The target is a DinB-like domain-containing protein from Paenibacillaceae, and the binder is a 68-residue minibinder.

Target sequence: MFERPTADDCPPAPWKYVQLVPEGDLLEIYERQREETKALLSGLTDEQADFRYAEGKWSIRQVVGHFTDNERVWMYRLLRIARNDPQELPGYDEQIFAQYAPHERMPLDAVIAEYDAVRAASLTLLRHLPAEAWHRAGSFAGGRLTALAAACVSIGHEIHHMNIIKERYLK

Starting binder: QLFDLFSFDEEKLSEDDRALLRRVRAARERYARAIAEGRDASGPRSEFQALYRRLFERLDAKGLLDFN

A model of the two together, with the target as the first chain:
């Protein structure tokens, strides 16, 4: 079982996502979520994938593209922290990313394939991290962020969005 | 875009929360400027971190944050 981060290991907003991560081995959680996400999305029609539950909300296709992008960004942050890079880590604008992303023009199976490939890359990085690297800390939003916390934020963010898909899009 | 992972509607903030938000933005700018100029950023970093945490906690307690 992986040790869990504490609230002092990340800034307050990311901490909300850490709290969504179930107990257990982190890499097993990553693999289980990968299979659950793929199974749910593979069963969707194009009409479901294009659905927006309210004006101004993303389609399911965009939500999946978003948490795929978010995993790339959080793995980038984790990578730099694990390599002892002291530089302040940049933020990103989720709305601008969604605006310029190709996800709405991609077949759903291509969106799923990108998600799966990004997860595969994340798992290779995480599986081979030296034990001491997990507790290294960098700077994000002026605060302490450990590599372990970054990994938890990434998967918790996907869990958050998958819950929204189930509750608001597919109810 | 002040921070990723959450947003809020500035029109819904109290006057006190707006004043705090202005202080957070100013502190972020001072921190960013210290980094860009190669100066010691530790003081500006601590100020920004404290104000950001205070703003987040106040808005979260009031239910004003949208986590997207």
């Amino acid at each position: 079982m992986f040790e869990r981060p504490t609230a002092d290991d990340c800034p307050p907003a990311p901490w909300k996502y850490v709290q969504l991560v179930p107990e257990g081995d982190l890499l097993e959680i990553y693999e289980r979520q990968r299979e659950e996400t793929k199974a749910l999305l593979s069963g969707l029609t194009d009409e479901q994938a294009d659905f927006r539950y309210a004006e101004g909300k993303w389609s399911i296709r965009q939500v999946v593209g978003h948490f795929t992008d978010n995993e790339r960004v959080w793995m980038y942050r984790l990578l730099r922290i694990a390599r002892n890079d002291p530089q302040e880590l940049p933020g990103y604008d989720e709305q601008i990313f969604a605006q310029y992303a190709p996800h709405e023009r991609m077949p759903l199976d291509a969106v799923i394939a990108e998600y799966d490939a990004v997860r595969a890359a994340s798992l290779t990085l995480l599986r081979h991290l030296p034990a001491e690297a997990w507790h290294r800390a960098g700077s994000f939003a002026g605060g302490r962020l450990t590599a372990l916390a970054a990994a938890c934020v990434s998967i918790g963010h996907e869990i958050h969005h998958m819950n929204i898909i189930k509750e608001r899009y597919l109810k | 875009q002040l921070f990723d992972l959450f947003s809020f509607d500035e029109e819904k903030l109290s006057e006190d929360d707006r004043a705090l938000l202005r202080r957070v933005r100013a502190a972020r700018e001072r921190y960013a400027r210290a980094i860009a100029e190669g100066r010691d950023a530790s003081g500006p970093r601590s100020e920004f971190q404290a104000l950001y945490r205070r703003l987040f906690e106040r808005l979260d307690a009031k239910g004003l944050l949208d986590f997207n």

The target's site includes a largely nonpolar stretch from Pro12 to Tyr17, a turn at Ala141 and Gly142, and the charged residues Lys16, Arg77, Glu88 and Glu94. The binder meets it with two helices and both terminal loops. All structures and binding effects here are computed, not measured.

## Variant 1: Both ends

Would the binder lose grip on swapping aspartate 4 to glutamate, phenylalanine 67 to leucine and asparagine 68 to histidine?

Prediction: No, its grip stays about the same, and we keep the starting design.

Glu4 retains the salt bridge to target Arg77, and His68 adds hydrogen bonds, including one to target Glu94. Losses may offset this: Leu67 gives up target Tyr17 and His160, and binder Arg45 loses its hydrogen bonds.

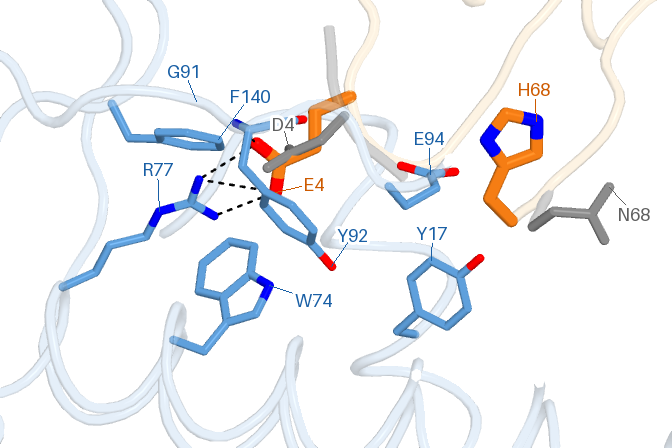
Asparagine 68 to histidine and aspartate 4 to glutamate (old side chains gray, new orange), with target Arg77 and Glu94 in blue. Dashes in these pictures mark polar contacts in a single prediction; the text goes by what most predictions agree on, which may be fewer bonds.

## Variant 2: Along helix 2

How do glutamine 49 to arginine, phenylalanine 56 to valine and aspartate 60 to alanine affect the binder?

Prediction: It probably falls far below the starting design.

The variant cannot be placed reliably. Phe56 lay against target Pro12, Ala13 and Lys16, and Asp60 paired with that lysine, so lost nonpolar surface and charge pairing are plausible causes.

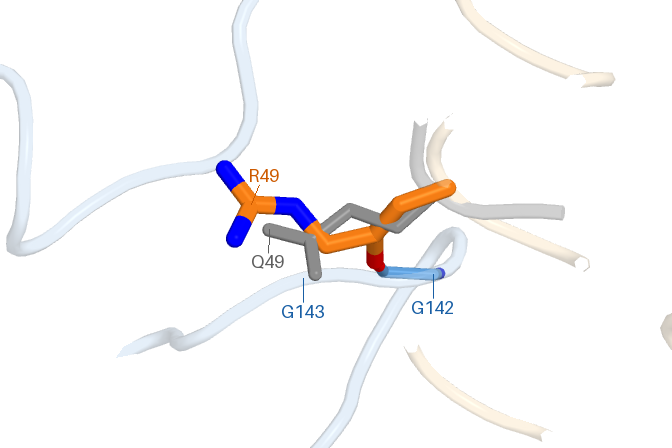
Glutamine 49 to arginine, with target Gly142 and Gly143.

## Variant 3: Positions 1, 45 and 52

Do glutamine 1 to aspartate, arginine 45 to glutamine and tyrosine 52 to alanine compromise binding?

Prediction: Yes, severely.

Originally, Gln1 touched target Asp93, Arg45 hydrogen-bonded to target Ser139 and Gly142, and Tyr52 covered target Pro12. The new arrangement is uncertain, but shorter side chains may miss their partners, and the two aspartates may repel.

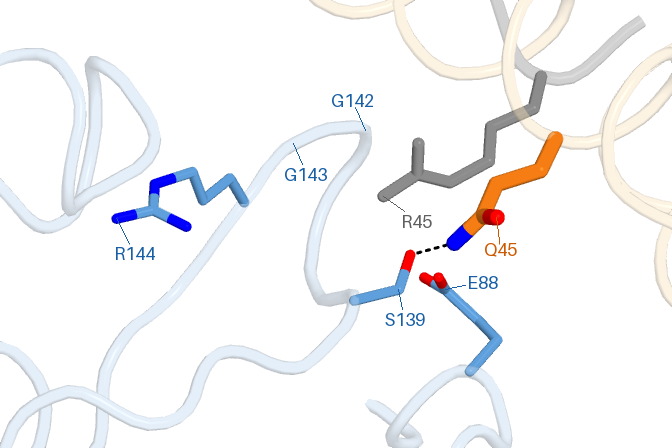
Arginine 45 to glutamine, with target Ser139 and Gly142.

## Variant 4: Two tyrosines

Gain, loss or no change from tyrosine 31 to tryptophan and tyrosine 52 to arginine?

Prediction: A large loss.

No dependable complex emerges. Tryptophan lacks the hydroxyl that Tyr31 offered target Glu88, and arginine may cover target Pro12 less well than an aromatic ring.

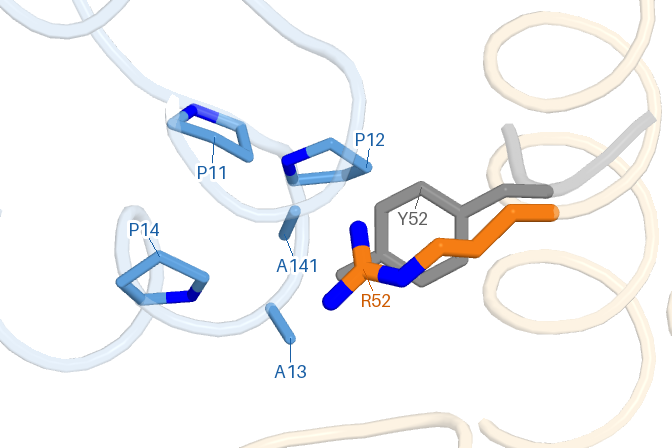
Tyrosine 52 to arginine, with target Pro12 and Ala141.

## Variant 5: Positions 48 and 53

Would you say phenylalanine 48 to serine and arginine 53 to tyrosine push affinity up or down?

Prediction: Down.

Phe48 rested on target Ala141 and Gly142, and Arg53 on target Pro12. The new contacts are unresolved, though small, polar serine seems a poor cover for that turn.

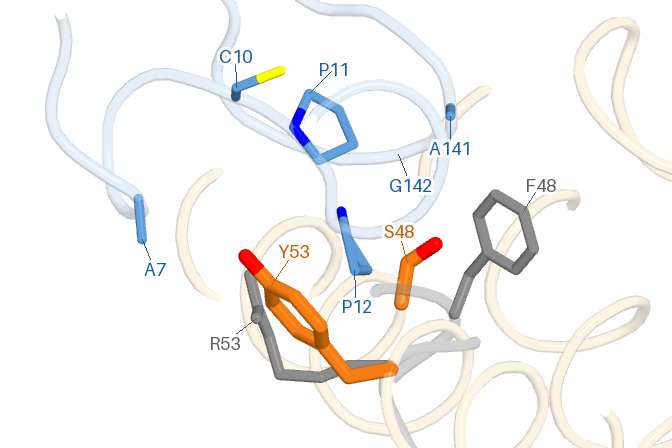
Arginine 53 to tyrosine and phenylalanine 48 to serine, with target Pro12, Ala141 and Gly142.

## Variant 6: Positions 48 and 60

Would swapping phenylalanine 48 to leucine and aspartate 60 to tyrosine loosen the binder's grip?

Prediction: Yes, greatly.

The swaps remove a flat ring from the target's turn and a negative charge beside target Lys16. Without a trustworthy structure, we can only suspect that the ring matters, as in variant 5.

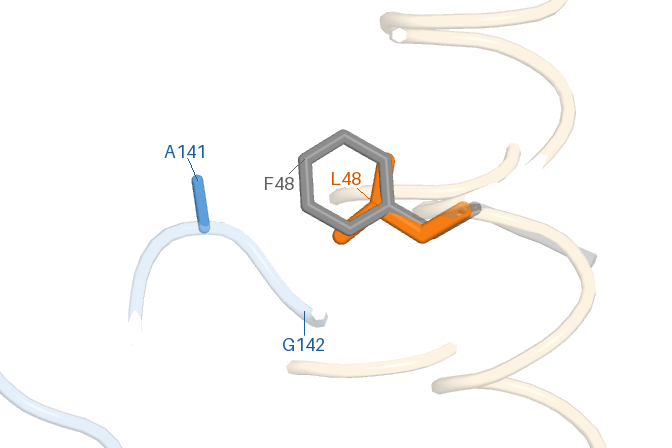
Phenylalanine 48 to leucine, laid onto the earlier design's pose, with target Ala141 and Gly142.

## Variant 7: Two methionines and a tyrosine

How does the binder fare with aspartate 4 to methionine, leucine 5 to methionine and phenylalanine 56 to tyrosine?

Prediction: It probably underperforms the starting design.

Met4 trades the salt bridge with target Arg77 for contact with target Gly91, Phe140 and Ala141. Met5 loses backbone hydrogen bonds to target Tyr17 and Glu94, and Tyr56 leaves target Lys16. The new packing apparently cannot repay these losses.

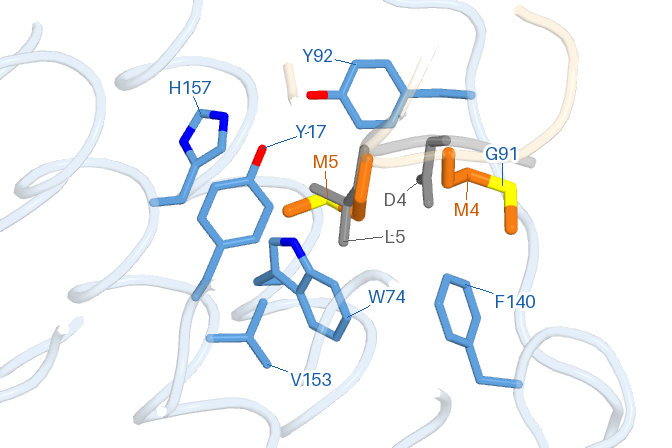
Leucine 5 and aspartate 4 to methionine, with target Tyr17, Trp74 and Phe140.

## Variant 8: Two leucines

Do leucine 5 to phenylalanine and leucine 65 to alanine compromise binding?

Prediction: Yes, they do.

Phe5 reaches additional target residues, Asn70, Val153 and His157, but loses Leu5's backbone hydrogen bonds, while binder Phe6 leaves target Ala13. Perhaps the ring displaces the loop. Position 65 has no lasting target contact either way.

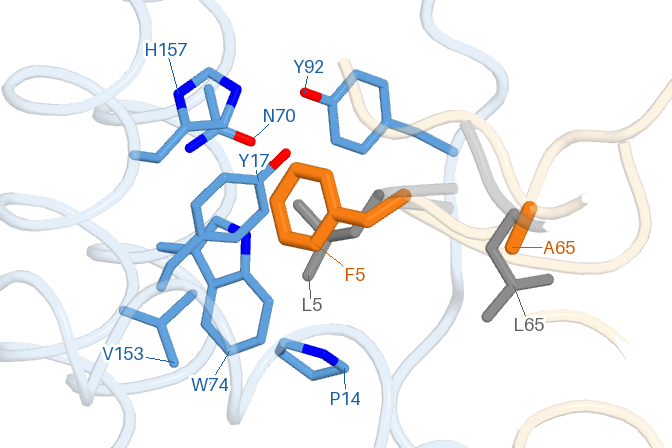
Leucine 5 to phenylalanine and leucine 65 to alanine, with target Tyr17, Asn70 and His157.

## Variant 9: Positions 57 and 68

Gain, loss or no change from glutamate 57 to aspartate and asparagine 68 to histidine?

Prediction: Gain. This becomes the best design so far.

His68 shifts its backbone hydrogen bonding from target His66 to Tyr17 and His157, and leans on target Glu94. Binder Asp4 gains a bond to the backbone of target Tyr92. The ends may be better anchored, although Asp57, which has no steady target partner, could help indirectly.

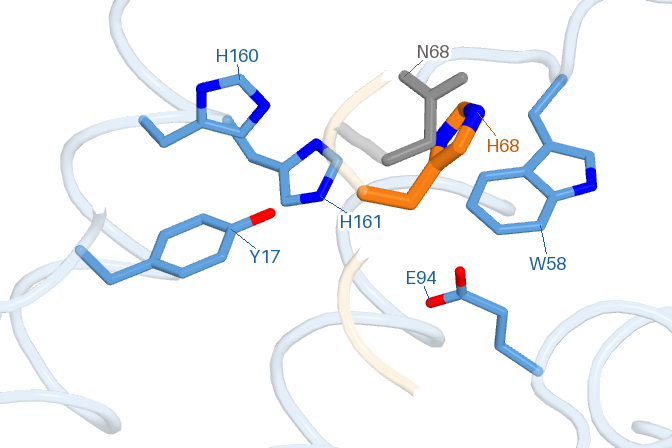
Asparagine 68 to histidine, with target Tyr17 and Glu94.

## Variant 10: Positions 4 and 31

In your view, do aspartate 4 to tryptophan and tyrosine 31 to histidine move affinity up or down?

Prediction: Far down.

The binder's placement is unclear. Tryptophan cannot form Asp4's salt bridge with target Arg77, and histidine may be too short for Tyr31's hydrogen bonds to target Glu88 and Ser139.

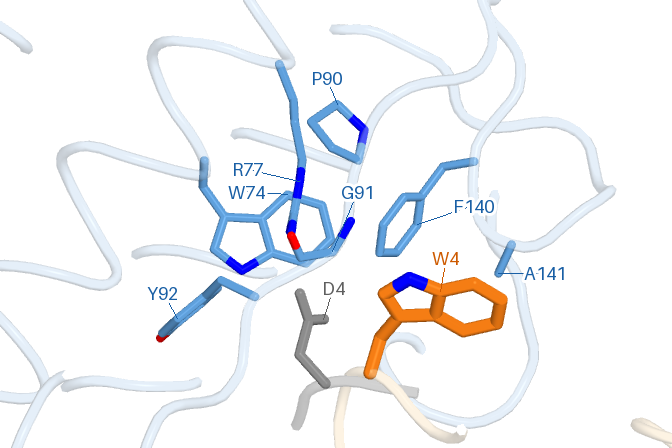
Aspartate 4 to tryptophan, with target Arg77 and Tyr92.

## Variant 11: Positions 4, 6 and 48

Would a variant with aspartate 4 to serine, phenylalanine 6 to lysine and phenylalanine 48 to isoleucine lose grip?

Prediction: Yes, its grip would loosen sharply.

Gone are the charge facing target Arg77 and the rings against target Ala13 and the turn. Any of these could matter, and no convincing structure separates them.

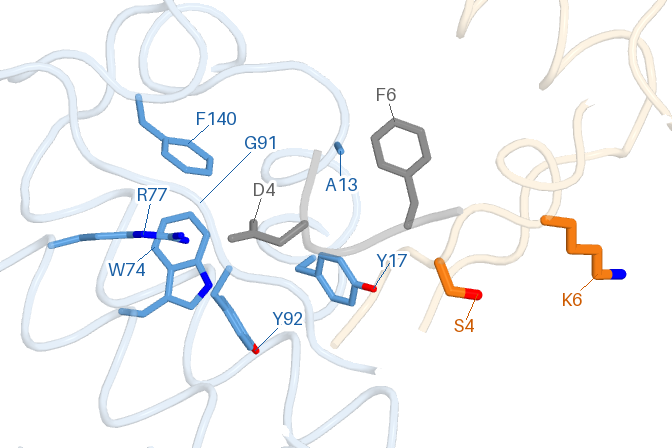
Aspartate 4 to serine and phenylalanine 6 to lysine, overlaid on the earlier design's pose, with target Ala13 and Arg77.

## Variant 12: Positions 4 and 32

How does swapping aspartate 4 to glutamate and alanine 32 to tyrosine affect the binder?

Prediction: It probably outperforms the best design so far, and both swaps carry forward.

Glu4 preserves the bonds to target Arg77 and Tyr92. Where alanine had no steady partner, Tyr32 touches and hydrogen-bonds to target Glu88. That reach may help, even as binder Phe48 loses contact with the turn.

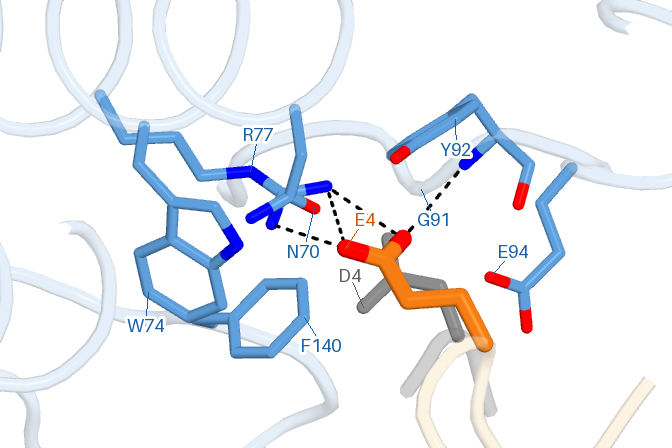
Aspartate 4 to glutamate, with target Arg77 and Tyr92.

## Variant 13: Three smaller residues

Do leucine 5 to glycine, glutamine 49 to alanine and phenylalanine 67 to leucine compromise binding?

Prediction: No, they improve it, and all three are kept.

Gly5 only grazes the target, giving up Leu5's packing. Ala49 loses a hydrogen bond but still meets target Gly142, and Leu67 lies against target Tyr17 and His160. Meanwhile, binder Phe6, Ile35 and Arg45 gain contacts with target Lys16, Glu88 and Ser139, respectively. Less bulk may let the binder settle better.

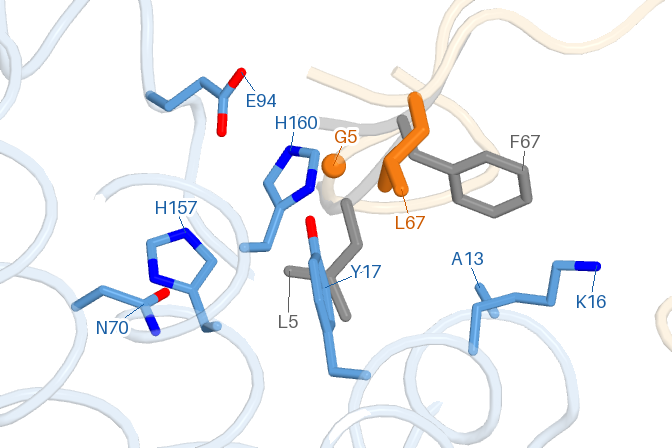
Leucine 5 to glycine and phenylalanine 67 to leucine, with target Tyr17 and His160.

## Variant 14: Positions 4, 52 and 68

Gain, loss or no change from glutamate 4 to valine, tyrosine 52 to leucine and histidine 68 to lysine?

Prediction: A heavy loss.

Val4 forfeits the bonds to target Arg77 and Tyr92, and Leu52 no longer covers target Pro12. Lys68 makes backbone hydrogen bonds, including to target Tyr17, but these apparently cannot compensate.

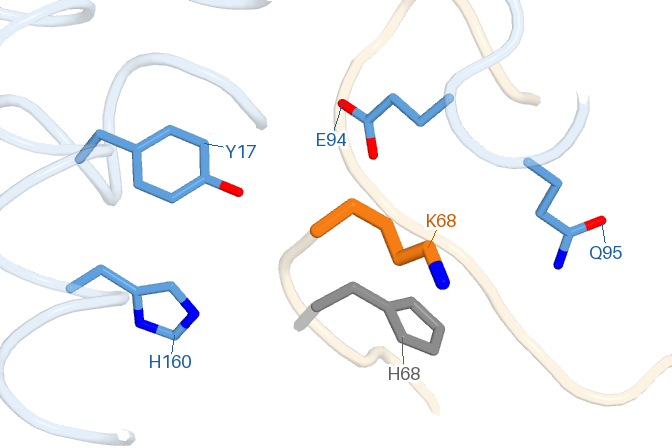
Histidine 68 to lysine, with target Tyr17 and Glu94.

## Variant 15: Positions 31 and 53

Which way do you expect tyrosine 31 to histidine and arginine 53 to leucine to push affinity?

Prediction: Steeply down.

His31 loses the hydrogen bonds to target Glu88 and Ser139. Leu53 still meets target Pro12 but cannot replace arginine's bond to the backbone of target Cys10. Both positions may need long hydrogen-bond donors.

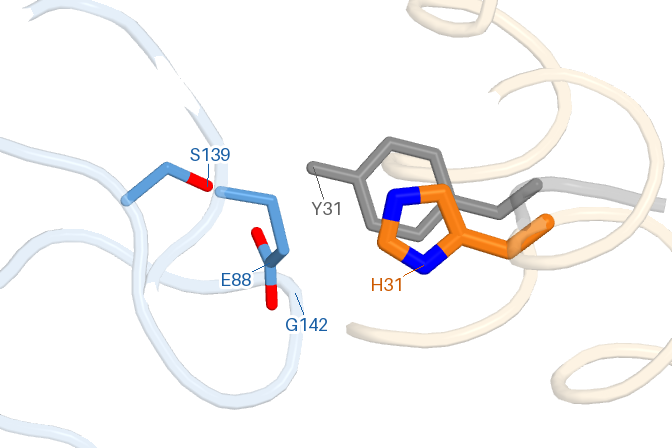
Tyrosine 31 to histidine, with target Glu88, Ser139 and Gly142.

## Variant 16: Positions 32 and 60

Would tyrosine 32 to arginine and aspartate 60 to tryptophan cost the binder its grip?

Prediction: No, its grip is about the same, and neither swap is adopted.

Arg32 leaves target Glu88, while Trp60 replaces the salt bridge to target Lys16 with packing. Neither old contact seems essential.

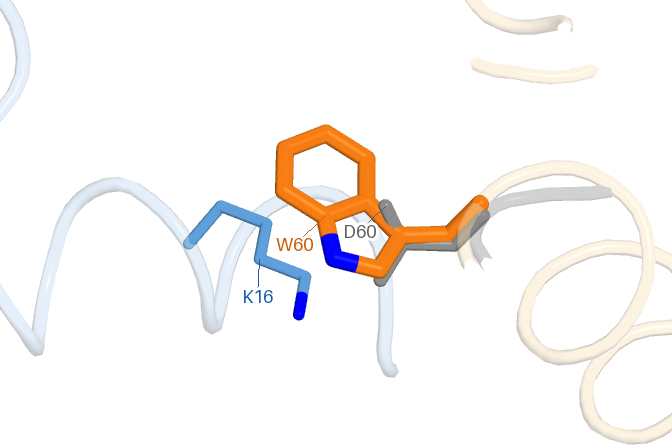
Aspartate 60 to tryptophan, with target Lys16.

## Variant 17: Positions 1, 48 and 68

How does the binder compare after glutamine 1 to alanine, phenylalanine 48 to glutamine and histidine 68 to arginine?

Prediction: It probably falls far short of the best design so far.

Position 1 still only brushes target Asp93. Gln48 trades packing on the turn for a hydrogen bond to target Ala141, and binder Ala49 leaves target Gly142. Arg68 gains a salt bridge with target Glu94, seemingly too little to offset uncovering the turn.

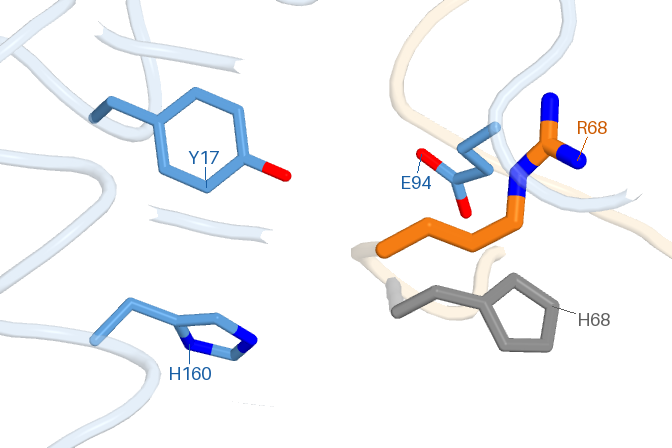
Histidine 68 to arginine, with target Tyr17, Glu94 and His160.

## What this target wants

The overall best is variant 13, predicted to be far better than the start. It carries Glu4, Gly5, Tyr32, Ala49, Asp57, Leu67 and His68.

Final binder: QLFEGFSFDEEKLSEDDRALLRRVRAARERYYRAIAEGRDASGPRSEFAALYRRLFDRLDAKGLLDLH

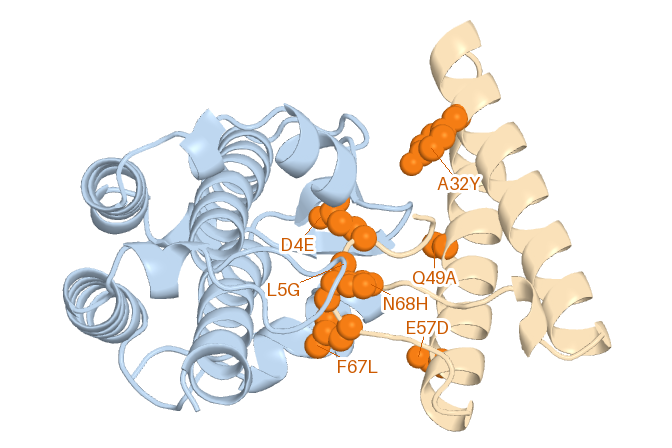
The final complex, with the target pale blue, the binder pale orange and side chains that differ from the start as orange spheres.

Because the swaps came in groups, each position's role is an inference. The predictions favor an acid at binder position 4 for target Arg77, tyrosine at 31 for target Glu88 and Ser139, and arginines at 45 and 53 for hydrogen bonds to the target's backbone. They also favor aromatic rings at binder positions 6, 48, 52 and 56, covering target Pro12, Ala13, Lys16 and the turn.

Small residues suit binder positions 5 and 49, alongside leucine at 67 and histidine at 68, while 32 and 60 appear more tolerant. The swaps to avoid are those that remove the charge at 4, replace Tyr31, or strip the rings from 48 or 52: every variant doing so is predicted to bind less well.